Antibody mutations at the surface of a YceI-like protein

The antibody in this study covers a patch of an Arcobacteraceae lipid/polyisoprenoid-binding YceI-like domain-containing protein. The patch combines a helix rich in polar side chains, the loops beside it, and a loop that runs from a glutamate through two prolines into several hydrophobic residues. Every structure and every verdict here comes from computation, and no affinity has been measured.

The target sequence: MFKILVILSLTLFASANSLTVQNGEITAHTEVLGDNQINPSTKDVKSDLTMTDSIESIKGKIYFDTSSLISDKKTRDEHMYELLNMEKSKTISFDIKSITKIENDYEIKGALTLNGVTKNIKAKISINQKNNEISLNGNFSFNLTDFSMEPPKLMFLTVRNQIDISYHINLEAK

The starting Fv: VH: EVQLQQSGAELVKPGASVKLSCTASGFDYTVSFMHWVKQRPEQGLEWIGRIVMRSGGTRYDPKFQGKATITADTSSNSAYLQVSSLTSEDTAVYYCARSRQSRRPLDYWGQGTSVTVSS VL: DIQMTQTTSSLSASLGDRVTISCRASQDIELYLNWYQQKPDGTVKLLIYYALILHSGVPSRFSGSGSGTDYSLTISNLEQEDVATYFCQQSVLYPWTFGGGTKLEIK

Structure prediction before any mutation:
Amino acid sequence: MFKILVILSLTLFASANSLTVQNGEITAHTEVLGDNQINPSTKDVKSDLTMTDSIESIKGKIYFDTSSLISDKKTRDEHMYELLNMEKSKTISFDIKSITKIENDYEIKGALTLNGVTKNIKAKISINQKNNEISLNGNFSFNLTDFSMEPPKLMFLTVRNQIDISYHINLEAK
Amino acid sequence: EVQLQQSGAELVKPGASVKLSCTASGFDYTVSFMHWVKQRPEQGLEWIGRIVMRSGGTRYDPKFQGKATITADTSSNSAYLQVSSLTSEDTAVYYCARSRQSRRPLDYWGQGTSVTVSS
Amino acid sequence: DIQMTQTTSSLSASLGDRVTISCRASQDIELYLNWYQQKPDGTVKLLIYYALILHSGVPSRFSGSGSGTDYSLTISNLEQEDVATYFCQQSVLYPWTFGGGTKLEIK
Repeated sequence: MFKILVILSLTLFASANSLTVQNGEITAHTEVLGDNQINPSTKDVKSDLTMTDSIESIKGKIYFDTSSLISDKKTRDEHMYELLNMEKSKTISFDIKSITKIENDYEIKGALTLNGVTKNIKAKISINQKNNEISLNGNFSFNLTDFSMEPPKLMFLTVRNQIDISYHINLEAK
Repeated sequence: EVQLQQSGAELVKPGASVKLSCTASGFDYTVSFMHWVKQRPEQGLEWIGRIVMRSGGTRYDPKFQGKATITADTSSNSAYLQVSSLTSEDTAVYYCARSRQSRRPLDYWGQGTSVTVSS
Repeated sequence: DIQMTQTTSSLSASLGDRVTISCRASQDIELYLNWYQQKPDGTVKLLIYYALILHSGVPSRFSGSGSGTDYSLTISNLEQEDVATYFCQQSVLYPWTFGGGTKLEIK
């Protein structure tokens, strides 16, 4: 009389931690001849991020409302929101596709969406983890024309096509 | 060369609606806004609103909210103005005009469409 | 809303004259001021944008000046083809608004 004992092995899934923004700032820098101090920024950075067992496992989105970008001039802000098509594109977002360790840093690949246009971005990023705190620091550049935006004209001068992004974001795993 | 061709003159009855068209050629509509401007007889120009051609985003002068509706069809490179609940105050010439993005001027204008509201 | 005022509704001048058309905004419009010409047949075209910049193809006898709330269009060496109505318009904030127009005639 043979009893066949079937042992069901439980596969342990790595638990995913939610990464919430504790504080952060994203700054967009541009210039026009005679004014190199055009630095709209937001401190209202939001996340829908998860991490399982490593920095490379981070996935999801970092985003903010277009209306949270503020410069030193209200009429410039209103013009910027129009250029970014805020009526139809209320958020600007970065969807992380991969994070890969490269020497002492990481390479991040993801999809940047602004003005309703999505483009892939690849850049170096500094990521540091201490216990449940994770900091993201880096910069990258893009051209306005890649996102179907025309560089603004100020009088007879044209604002630079290249936008330099810098960001500092502190996350907490929960 | 950019050209804006508007639909023909309209004679309409009070209480009806009218839909005017503006078809563009020779511009990159992905960076273009289409505006509508009203001119009553012996009057100045009034900005009604605009549409972002690529996305369909609209802005209106509050005086025309609920009265005017601006739409676009990117496949035909066209914008439309619908004016509803017509009264004699709506008798006017209606212009479409294009701007590029970023608060740039109305650099191309259509020929205008005359709308006459009569009983 | 930003009010645009052209106090002179009509103006008569002779061929070869220099004429100046004024436009005042109810608040600072930061040079976002455009000038348009409407011919008697209803044709409208851009003359000057950003207060100062001559649009492509516009004769050099047209010029713009001003800042803040006060702006002007100047036509030097007036020609018969300049018979038209001239409108200023602000583009700094929505809703965009026009001045009441200045009708120019040759006497």

Numbering runs sequentially along each chain. Antibody residues are marked VH or VL, and unmarked residues belong to the target. At the start, VH arginines pair with the target's E82, E87 and E150, while VL touches the helix around T75 and the hydrophobic stretch from L154 to F156. The starting Fv is the first running best.

What does VH R103M do at the tip of CDR-H3? The variant is predicted to bind better and becomes the running best. The arginine lies against H79 and hydrogen bonds to it and to the T75 backbone. Methionine gives up those bonds, but packs on H79 and E82 and uses its own backbone to hydrogen bond to E82. VL Y32 and VL V92 gain contacts with H79, while VH S102 loses one and VH R59 loses its packing on E87. A smaller, uncharged side chain may let the light chain settle closer to the helix.

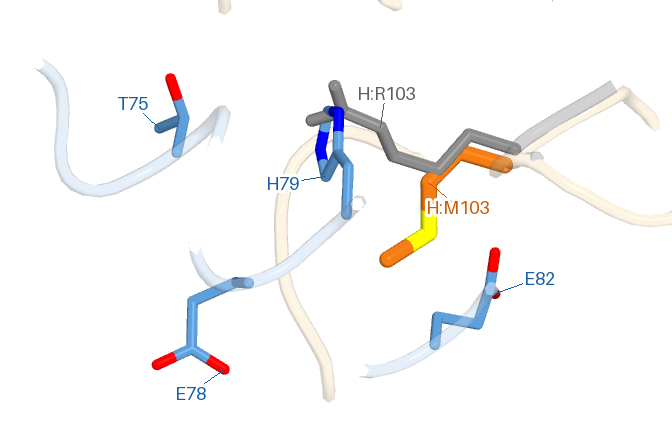
VH R103M beside target T75, E78, H79 and E82, with the old side chain in gray, the new one in orange and target residues in blue. Here and below, any dashes link polar atoms that lie close in one sampled model; some don't hold up in repeat predictions, and the text doesn't count them.

What follows from VH Y29F in CDR-H1 together with VH P105I in CDR-H3? Predicted binding is much stronger, and both mutations join VH R103M in the running best. Neither position touches the target steadily, before or after, yet the contacts of CDR-H3 change. VH S102 now packs on and hydrogen bonds to E150, and forms a backbone-to-backbone hydrogen bond with K153. VH M103 loses its packing on H79 and E82, and VH R104 its packing on E150. Removing a proline could free the loop to adopt a better shape, though the effect cannot be divided between the two mutations.

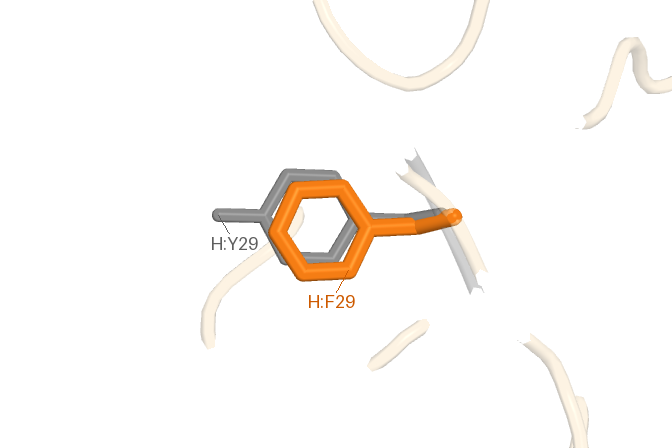
VH Y29F, with no target residue near enough to be drawn.

How does the antibody fare with VH V31A and VH S102L? It scores far below the running best. In CDR-H1, alanine loses the valine's packing on E150. Leucine at VH 102 finds contacts with E82, L83 and P152, but loses the serine's bonds to E150 and the K153 backbone. The salt bridge from VH R100 to E150 also disappears, as do some contacts of VH R54. Both mutations withdraw support from E150, and the new packing apparently cannot compensate.

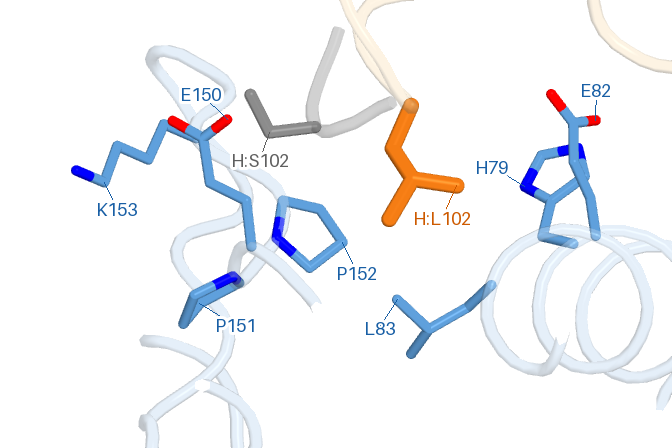
VH S102L among target H79, E82, L83 and E150 to K153.

Suppose position 50 changes in both chains, as VH R50I and VL Y50L? This pair is predicted to be very damaging. The CDR-H2 arginine forms salt bridges with both E82 and E87, whereas isoleucine makes no steady contact. The CDR-L2 leucine still packs on L154 and M155, as the tyrosine does. Losing a positive charge between two carboxylates is therefore the likelier cause, although neither mutation is tested alone.

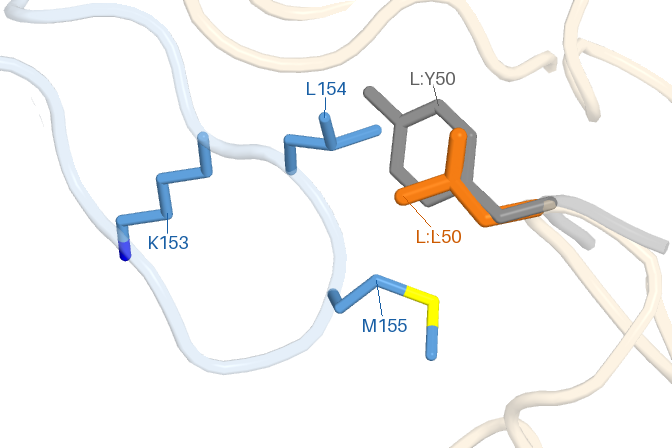
VL Y50L next to target K153, L154 and M155.

What about VL Y32R in CDR-L1 with VL I53V in CDR-L2? Predicted binding is weaker. Arginine takes over the tyrosine's packing on H79, valine stays against M155 and F156, and VL L52 gains packing on M155. With the same partners retained, the contacts do not explain the drop. An aromatic ring may suit the histidine better, or the shorter valine may cover the hydrophobic patch less fully.

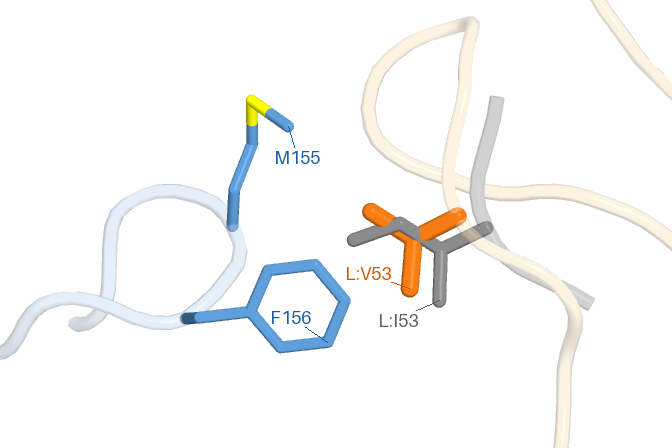
VL I53V with target M155 and F156.

Where do VL Y50S and VL L93W leave the design? It scores about level with the running best, which stays as it is. Serine gives up the tyrosine's packing on L154 and only grazes M155. In CDR-L3, tryptophan keeps the leucine's contacts with T75 and E78 and extends to K74, while VL V92 loses its packing on T75. A gain may offset a loss, or both changes may matter little. Either way, this combination does without a tyrosine at VL 50.

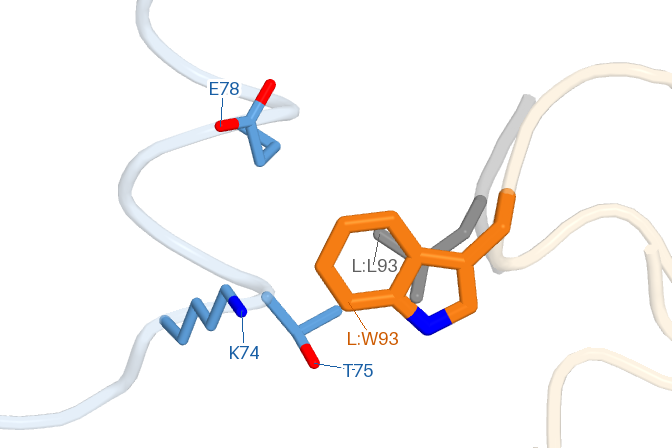
VL L93W alongside target K74, T75 and E78.

And VL L52F on its own, in CDR-L2? The mutation is predicted to be tolerated, with no real gain, and is not kept. Leucine only brushes M155, whereas phenylalanine packs against it. Aromatic rings generally make good partners for methionine, but extra contact at this edge of the interface seems to add little.

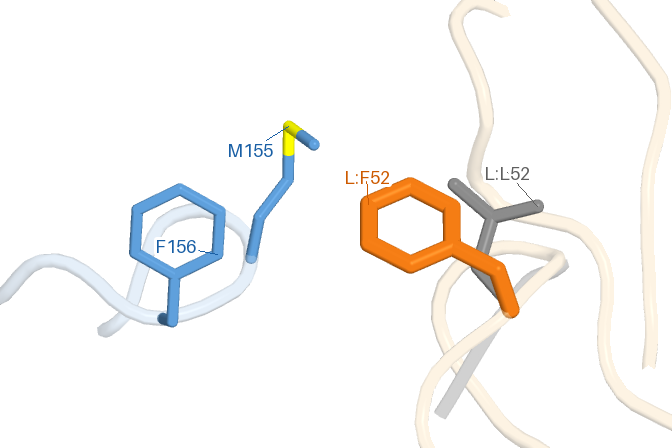
VL L52F near target M155 and F156.

What happens with VH R104G in CDR-H3? The variant is predicted to bind far worse. This arginine, which faces E150 in the starting design, has a different job in the running best: it packs on and hydrogen bonds to H79 and forms a salt bridge with E82. With glycine, no reliable placement of the antibody emerges, so there are no new contacts to read. The single mutation shows that the position matters, probably because the arginine anchors the loop to the helix, though glycine's flexibility may also contribute.

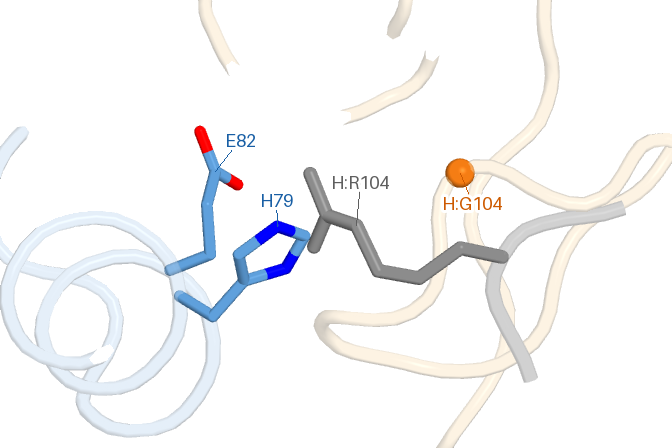
VH R104G with target H79 and E82.

How do VL Y32N and VL Y50E compare with the two tyrosines? The pair scores below the running best. Asparagine loses the contact with H79. Glutamate no longer packs on L154, but still touches M155 and hydrogen bonds to its backbone. Since serine at VL 50 is tolerated in an earlier pair, and both variants that replace VL Y32 fall behind, the ring against H79 is a reasonable suspect. A charge beside hydrophobic residues could also carry a cost.

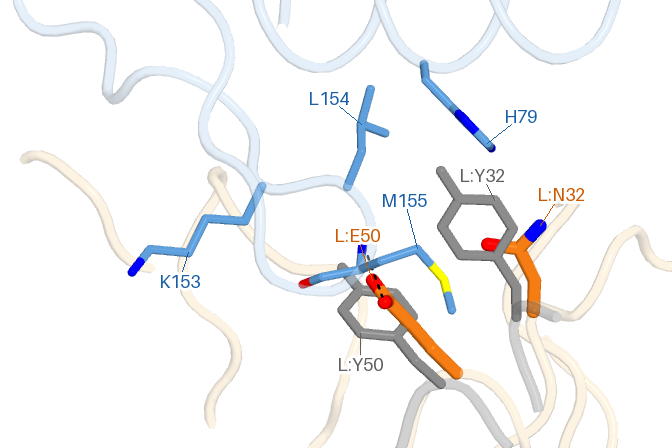
VL Y50E and VL Y32N with target H79, K153, L154 and M155.

What comes of VH G57N in CDR-H2 combined with VL V92Q in CDR-L3? Predicted binding is much weaker. The glycine lies just within reach of N85, E87 and K88, and asparagine adds a hydrogen bond to E87 and packing on E87 and K88. However, nearby VH S55 loses its hold on N85 and K88. Glutamine preserves the valine's contacts with T75 and H79, though VL E30 stops packing on T75. The new side chains may displace their neighbours, so an added hydrogen bond need not mean a net gain.

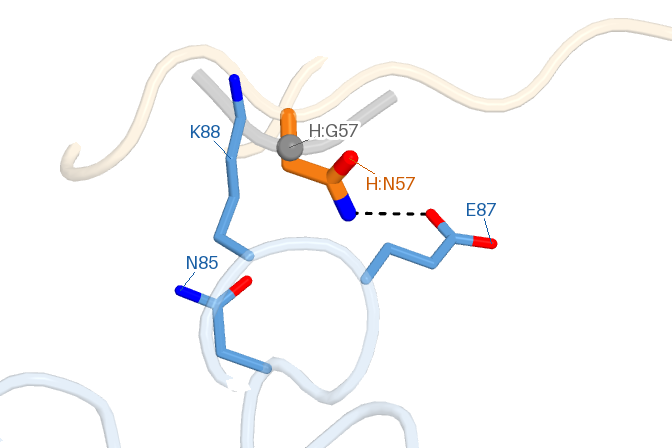
VH G57N facing target N85, E87 and K88.

What is the effect of VH F33E in CDR-H1? It is predicted to be severely damaging. The phenylalanine packs on E82, and the mutation places a second carboxylate close to that glutamate. VH V31 also loses E150, and VH R54 loses its hydrogen bonds to N115. Repulsion between like charges plausibly disturbs this whole side of the interface.

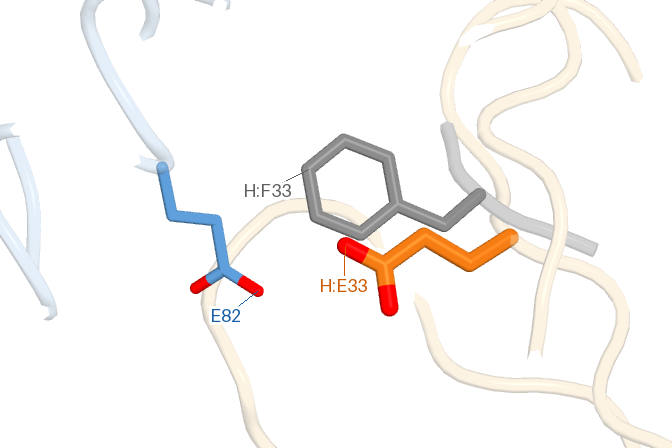
VH F33E next to target E82.

And at the same position, VH F33L? The predicted binding is essentially unchanged, and the running best keeps phenylalanine. Leucine makes only marginal contact with E82, while VH R100 gains packing on E150. Most of the ring's packing thus seems dispensable, which suggests that the harm from glutamate comes mainly from its charge.

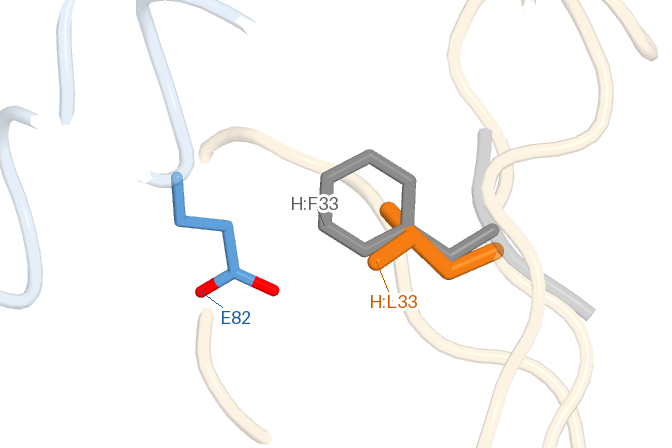
VH F33L next to target E82.

How does the light chain respond to VL E30D with VL L93K? The variant is predicted to bind worse. The CDR-L1 glutamate forms a salt bridge with K73 and both packs on and hydrogen bonds to T75. Aspartate, with the same charge but one carbon fewer, keeps none of this, apparently for lack of reach. Lysine loses the leucine's packing on T75 and E78, which tryptophan retains in the earlier variant. Either loss could account for the result.

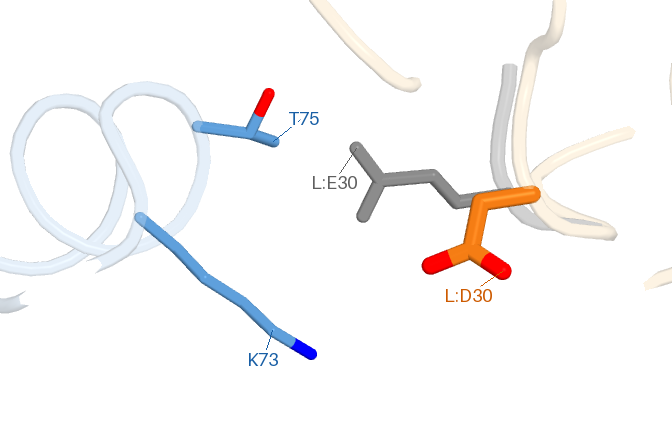
VL E30D with target K73 and T75.

What do VH R54G and VH S102V do together? They score far below the running best. Glycine removes the CDR-H2 arginine's hydrogen bonds to N115 and its packing on S148. Valine keeps the backbone bond to K153 and packs on E150 and P152, but has no hydroxyl to offer E150. VH V31, VH S55 and VH Q101 lose packing too. Both hydrophobic replacements of VH S102 occur in much poorer variants, which hints that the hydroxyl matters, although each comes with a second mutation.

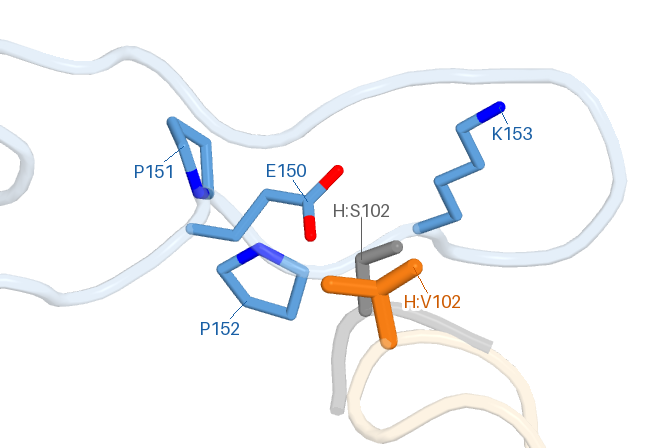
VH S102V against target E150, P151, P152 and K153.

What if VH F33W accompanies VH R54N? Predicted binding is weaker. Tryptophan packs on E82 as phenylalanine does, and the VH S102 backbone gains a hydrogen bond to E150. Asparagine, though polar, makes no steady contact and seems too short to reach N115 and S148. That loss, shared with the glycine variant, is the more evident explanation, but a cost from the bulkier ring cannot be excluded.

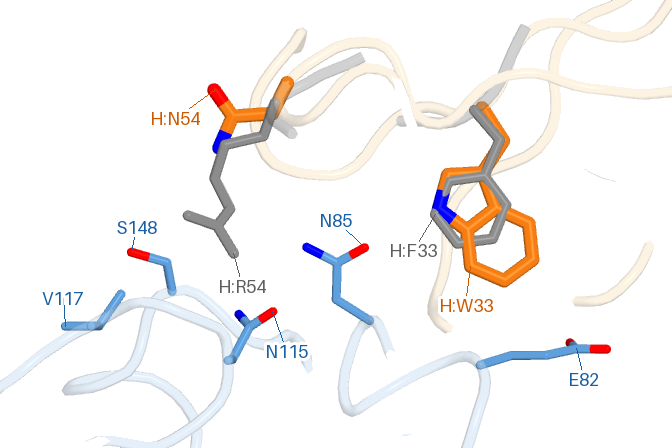
VH R54N and VH F33W with target E82, N85, N115, V117 and S148.

The best design overall carries VH Y29F, VH R103M and VH P105I, with VL unchanged. It scores far above the start, and its interface is predicted with confidence. Of the three new side chains, only VH M103 touches the target steadily, now packing on K153.

Its sequence: VH: EVQLQQSGAELVKPGASVKLSCTASGFDFTVSFMHWVKQRPEQGLEWIGRIVMRSGGTRYDPKFQGKATITADTSSNSAYLQVSSLTSEDTAVYYCARSRQSMRILDYWGQGTSVTVSS VL: DIQMTQTTSSLSASLGDRVTISCRASQDIELYLNWYQQKPDGTVKLLIYYALILHSGVPSRFSGSGSGTDYSLTISNLEQEDVATYFCQQSVLYPWTFGGGTKLEIK

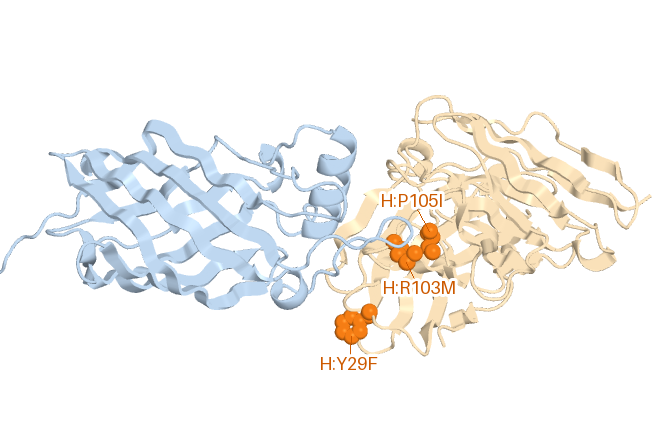
The whole final complex, with the target in pale blue, the antibody in pale orange and side chains that differ from the start as orange spheres.

So what does this target want from a binder? The predictions favor positive charge facing its glutamates: VH R104 at H79 and E82, where the evidence is most direct, VH R50 between E82 and E87, and, in the modelled interface, VH R59 at E87 and VH R100 at E150. They favor methionine over arginine at VH 103, and an uncharged hydrophobic residue such as phenylalanine or leucine at VH 33. Paired mutations suggest, less firmly, a small hydrogen-bonding serine at VH 102, a long arginine at VH 54 to reach N115, glutamate at VL 30 for K73, an aromatic ring at VL 32 for H79, and hydrophobic packing from VL 93 on the helix. The CDR-L2 contacts around M155 appear more forgiving. The predictions argue against putting an acid beside E82 or shortening the long polar side chains, and they caution against trading established hydrogen bonds for added bulk at VH 57 or VH 102.